# Editing a nanobody against a bacterial UPF0235 protein

The target was the bacterial UPF0235 protein A2W26_06695, or possibly one domain of it.

Target sequence: MCVGVRVSPSSSRVEVRGPYGERLKVALSAPPEDNRANHQLEEVLAEWLDVGREQVGVQAGHASRDKVVAFTGIDQAELRTRLERLLRERQERTGAR

Starting nanobody: QVQLVESGGGSVQAGGSLRLSCAASGSTSSIDMMGWYRQAPGKQRELVAAIYTRYPPNYADFVKGRFTISRDNAKNTVYLQMNSLKPEDTAVYYCKAGELFGVSDDPNYSYWGQGTQVTVSS

In silico complex, binder last:
């Protein structure tokens, strides 16, 4: 399954920021240059979505803020459920409590 | 199956305003997101603004407060109010509707309108 991602590089926080069109918006601390932002993205997505590092890879957009991330070895419906949970938890932290 | 029909495009002078409309019809119960995208000649299609069932709307950085997206759920219609238009806003504007995280799988989890031309003269 592939997920569209919009990256905000060089952020003071590493976090999911919500949707951006059909994409998941993610803040990363790594600079926009180099493969380091791509490796950080793979690492944090694996952690947040409870998959192995080998199950996550940037497939397209290596030099772009707009990336495509491939996920392997996980059911598509389960991955969508985990993505929705990630966004819901973000919304609870930023919404009225 | 969903059909999207855009309207409200046209020509205006720089500093002017336009209001785009996108009416959705058909089986709309599964739509989580509606948005406006634009494509200028020789450029890739880019997000302008998106509105969601369960999240705050968002805007591309170039919008800088000039545009407002809104939705009339009773009419299944999304609007883009475009103020302080600049020549660089000249593009074909497309409406999109679909599911969040509709990745590059083969089903059309998203639907596109045919586009409406916006032209801003200096």

The site comprised the target's Pro19–Leu24 turn, its N-terminal strand and a helix running through Gln76–Gln91. Numbering is sequential along each chain, rather than by an antibody scheme. All structures and binding changes were computed, not measured. Each mutant was made from the reference, the best binder design up to that point, and compared with it.

## CDR2 and CDR3 around the turn

With glycine in place of Tyr52 and arginine in place of Tyr59, both in CDR2, predicted binding worsened. Tyr52 had rested against target Pro19 and Gly21, hydrogen-bonding to the latter's backbone; glycine made no lasting contact. Position 59 only grazed target Tyr20 either way.

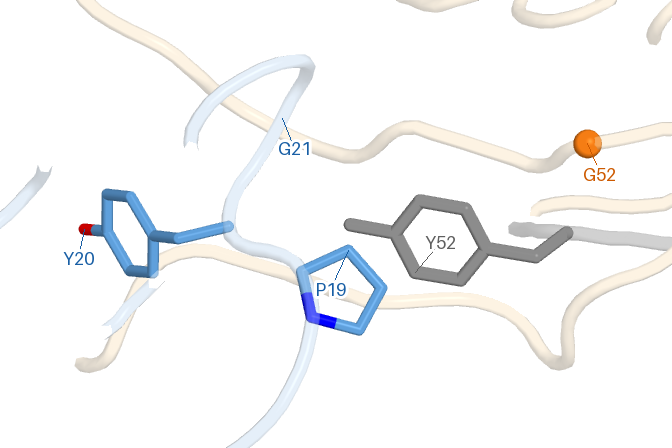
Glycine in place of Tyr52 near Pro19, Tyr20 and Gly21, with the old side chain gray, the new residue orange and the target blue. Throughout, dashed lines are the polar contacts of just the one model drawn; the text follows the consensus of the predictions, so the two can differ.

The mutant with serine in place of Tyr52 and methionine in place of CDR3's Phe101 looked neither better nor worse in predicted binding. Serine lost touch with the target, but binder Ala50 and Asn58 engaged target Gly21, perhaps compensating. Methionine, also hydrophobic, kept phenylalanine's packing against target Arg23, Leu24, Leu83 and Leu87 and its backbone bond to Glu22.

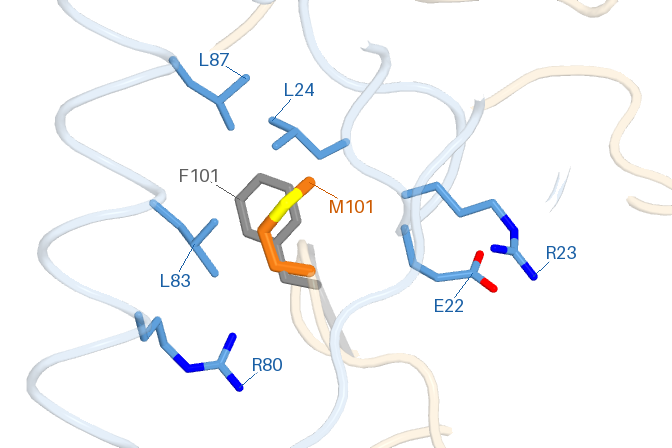
Methionine in place of Phe101, near target Glu22, Leu24, Leu83 and Leu87.

Aspartate in place of CDR2's Tyr55, with tyrosine in place of Phe101, was expected to impair engagement. Aspartate gave up packing on target Leu87 for a salt bridge to Arg90 and a hydrogen bond to Gln91. Tyr101 kept its predecessor's contacts. Either edit may have placed polar atoms unfavorably near the target's leucines.

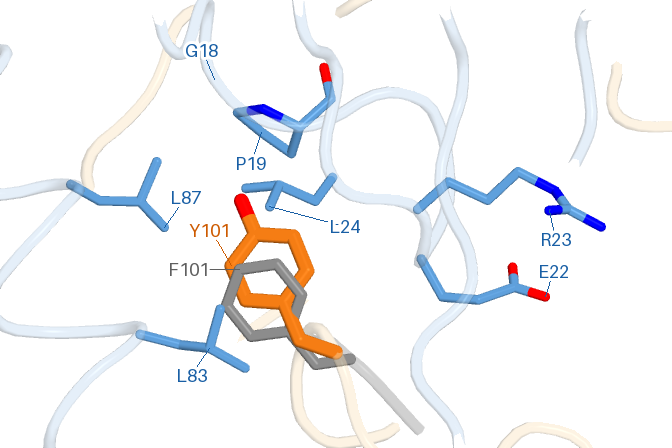
Tyrosine in place of Phe101, near target Pro19, Leu24, Leu83 and Leu87.

For alanine in place of Tyr52 and tyrosine in place of CDR2's Arg54, the computed verdict was steady binding. Alanine lost the ring's contacts, and binder Ala50 and Asn58 again met target Gly21. Position 54, formerly peripheral, formed a backbone hydrogen bond to target Gln91.

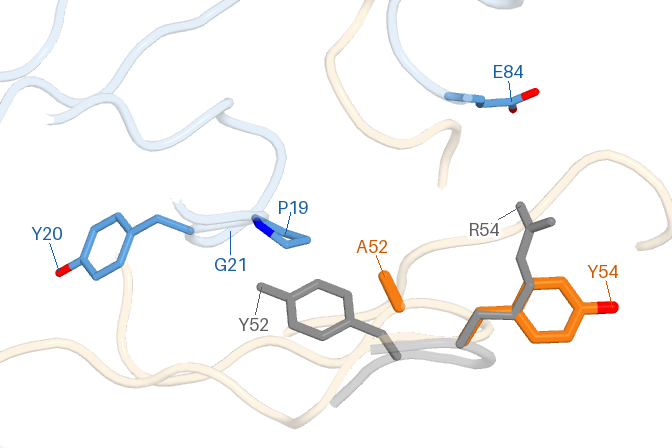
Alanine in place of Tyr52 and tyrosine in place of Arg54, near target Pro19, Gly21 and Glu84.

Tryptophan in place of Tyr52, with lysine in place of Arg54, gave what looked like a worse binder in the prediction. The larger ring kept target Pro19 and Gly21 and reached Leu87, but lost tyrosine's hydrogen bond. Lysine stayed peripheral.

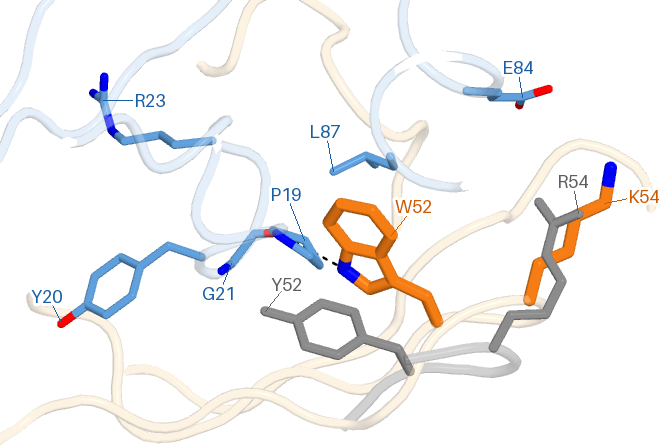
Tryptophan in place of Tyr52 and lysine in place of Arg54, near target Pro19, Gly21, Glu84 and Leu87.

When the binder took arginine in place of Tyr52 and isoleucine in place of Phe101, its modelled engagement was impaired. Arginine retained the hydrogen bond to target Gly21. Isoleucine reached target Pro19 but lost Arg23, Leu83 and the backbone bond to Glu22, which passed to binder Gly102. Framework Tyr37 also released target Glu22. Branching close to the backbone may have shifted the loop.

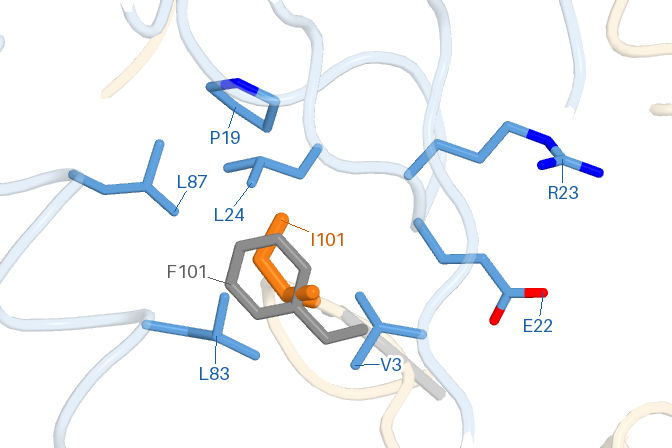
Isoleucine in place of Phe101, near target Glu22, Arg23, Leu24 and Leu83.

With threonine in place of Tyr52 and aspartate in place of CDR3's Leu100, predicted binding worsened greatly. Neither kept its predecessor's packing on target Pro19, and binder Phe101 lost target Leu83. A carboxylate probably suited this nonpolar spot poorly, though its effect was not isolated.

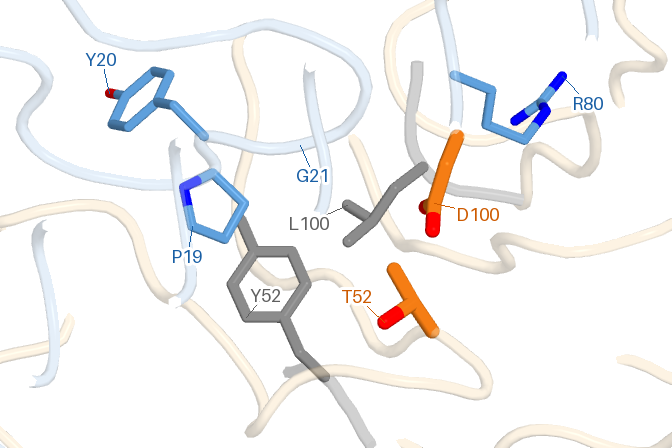
Aspartate in place of Leu100 and threonine in place of Tyr52, near target Pro19, Gly21 and Arg80.

The mutant with methionine in place of Tyr52 and aspartate in place of Arg54 looked like a worse binder by computation. Methionine kept target Pro19 but not Gly21, and aspartate made no lasting contact. Binder Ala50 and Asn58 met target Gly21 here too, so that adjustment did not guarantee compensation.

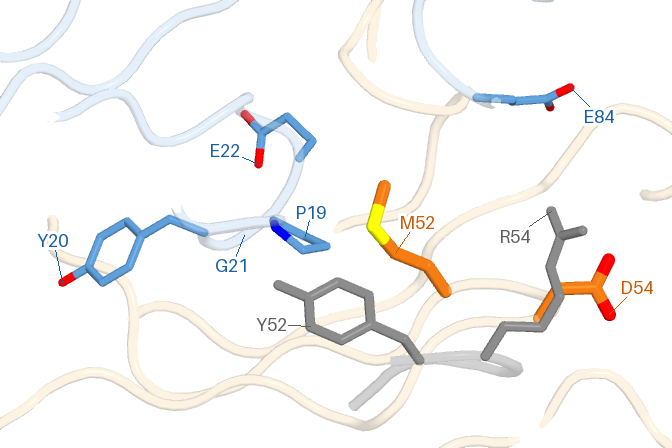
Methionine in place of Tyr52 and aspartate in place of Arg54, near target Pro19, Gly21 and Glu84.

## CDR3 between strand and helix

Leucine in place of Phe101, with glutamine in place of CDR3's Tyr109, was expected to preserve engagement. Leucine lost target Glu22 and Arg23 but held Leu24, Leu83 and Leu87, suggesting that aromaticity was dispensable. Binder Val103 gained contacts along the target helix, while position 109 lost only a glancing touch.

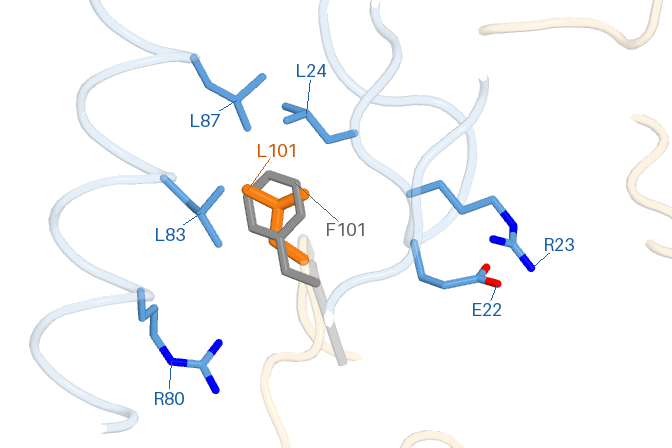
Leucine in place of Phe101, near target Leu24, Leu83 and Leu87.

For histidine in place of Tyr55 and isoleucine in place of Val103, computed binding held steady. Histidine's smaller ring kept target Pro19 and Leu87, though not Gln91. Isoleucine packed on target Val3 and Gly4 instead of Cys2, exchanging one strand contact for its neighbors.

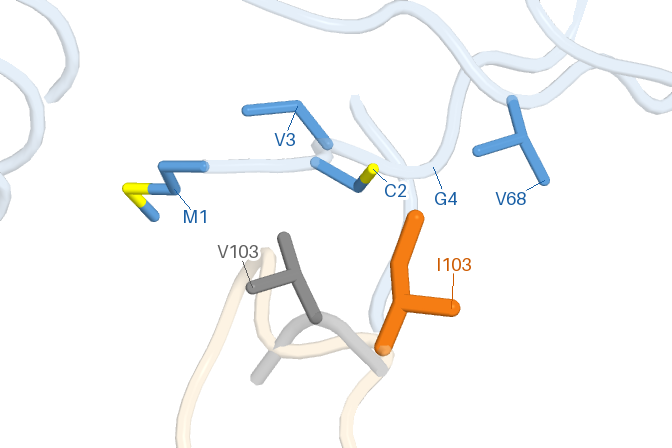
Isoleucine in place of Val103, near target Cys2, Val3 and Gly4.

Phenylalanine in place of both Leu100 and Tyr109 gave a binder predicted to be neither better nor worse. Phe100 kept target Pro19 and added Glu22, Arg23 and Leu87, but lost the backbone bond to Arg80, possibly an even trade. Phe109 made no lasting contact.

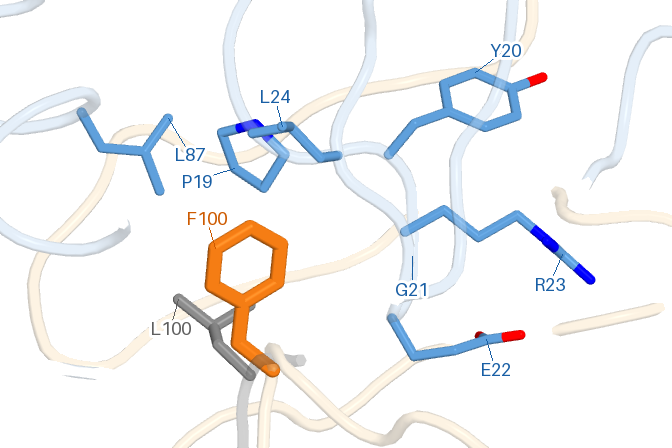
Phenylalanine in place of Leu100, near target Pro19, Glu22, Arg23 and Leu87.

## CDR1 and the neighboring loops

When the binder took phenylalanine in place of CDR1's Met33 and lysine in place of Arg54, its modelled engagement was enhanced. This mutant became the reference. Position 33 still lay against target Gly21 and Glu22, and position 54 remained peripheral, so the contacts did not explain the gain. A flat ring may simply have fitted the turn better.

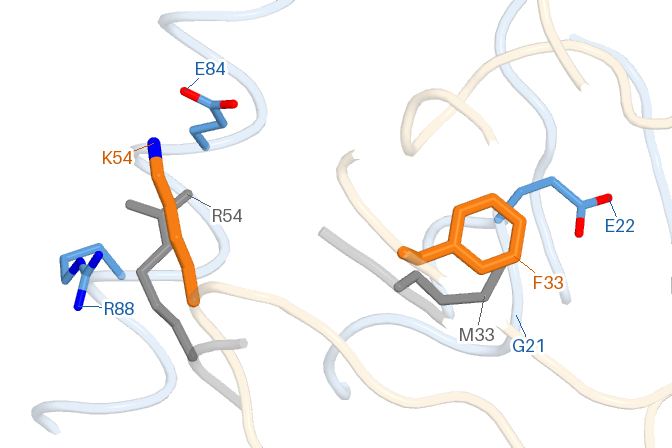
Phenylalanine in place of Met33 and lysine in place of Arg54, near target Gly21, Glu22 and Glu84.

With glutamate in place of CDR1's Asp32 and tryptophan in place of Tyr59, predicted binding improved, and both edits were carried forward. Like aspartate, glutamate sat near the similarly charged target Glu84, but its extra methylene brought a salt bridge to Arg80 within reach. That was a plausible cause, since Trp59 still only brushed target Tyr20.

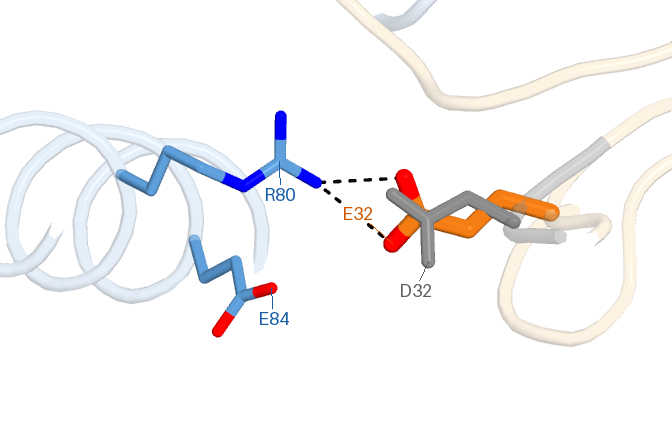
Glutamate in place of Asp32, near target Arg80 and Glu84.

The mutant with isoleucine in place of Gly102 and methionine in place of Pro107, both in CDR3, looked like a better binder in the prediction and became the reference. Glycine had hardly met the target, whereas isoleucine lay against its Gln76, Leu79 and Arg80. Covering this helix surface probably outweighed the loss of binder Leu100's backbone bond to target Arg80. Position 107 stayed out of contact.

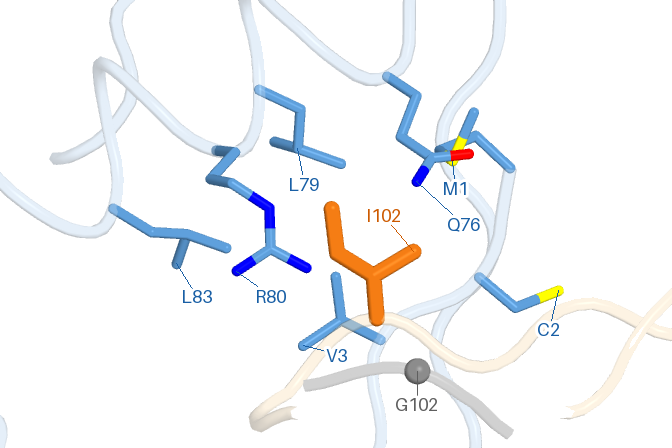
Isoleucine in place of Gly102, near target Gln76, Leu79 and Arg80.

Glutamine in place of Phe33, with tryptophan in place of Tyr55, was expected to impair engagement. Glutamine kept target Glu22 but left Gly21, consistent with the turn preferring a nonpolar cover. Tryptophan retained target Pro19 and Leu87 and added Gln91, though a cost from its bulk could not be excluded.

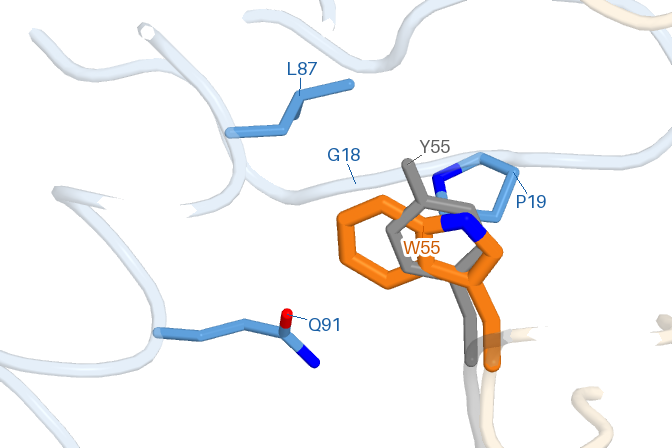
Tryptophan in place of Tyr55, near target Pro19, Leu87 and Gln91.

For leucine in place of Tyr52 and glycine in place of CDR2's Asn58, computed binding worsened greatly. Both hydrogen bonds from these positions to the target's Pro19–Gly21 backbone vanished. Binder Tyr55 lost its packing and Glu99 its salt bridge, while Trp59 and Ala60 met the target helix, suggesting that the nanobody had slid.

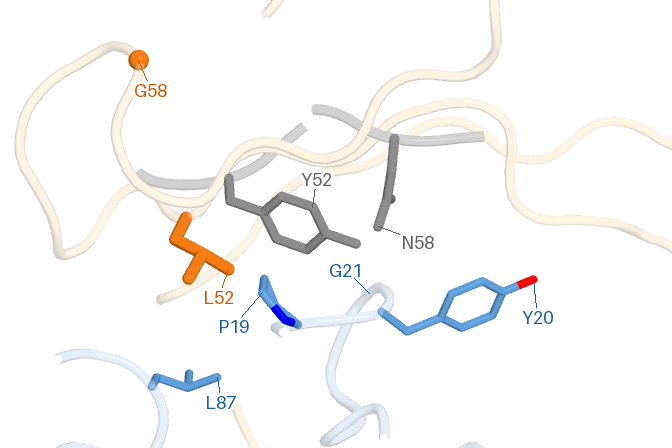
Leucine in place of Tyr52 and glycine in place of Asn58, near target Pro19, Tyr20 and Gly21.

## What the target wanted from a binder

The best design carried Glu32, Phe33, Lys54, Trp59, Ile102 and Met107. Its interface was modelled confidently, and it was predicted to bind far better than the starting nanobody.

Best design: QVQLVESGGGSVQAGGSLRLSCAASGSTSSIEFMGWYRQAPGKQRELVAAIYTKYPPNWADFVKGRFTISRDNAKNTVYLQMNSLKPEDTAVYYCKAGELFIVSDDMNYSYWGQGTQVTVSS

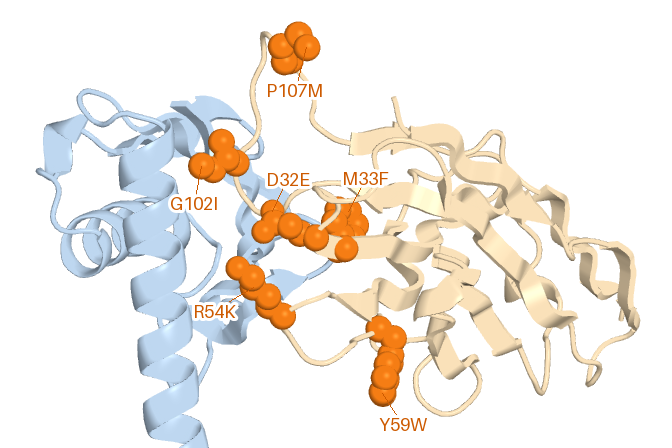
The final complex, with the target pale blue, the binder pale orange and side chains that differ from the start as orange spheres.

Because edits came in pairs, individual preferences remained inferences. At the target's turn, the predictions favored a binder with phenylalanine at 33 and backbone hydrogen bonds from Tyr52 and Asn58, while Tyr37 and Lys96 held target Glu22. Serine or alanine at 52 could be tolerated, but no replacement there came with a gain.

Along the helix, they favored acidic side chains at binder positions 32 and 99 facing target Arg80, and isoleucine at 102 against Leu79. Position 101 suited phenylalanine, methionine or leucine, position 100 a hydrophobic residue, and position 55 tyrosine or histidine. Positions 54, 59, 107 and 109 offered little direct contact.

The predictions counselled against aspartate at 55 or 100, tyrosine or isoleucine at 101, glutamine at 33, and above all giving up the hydrogen bonds from 52 and 58 together.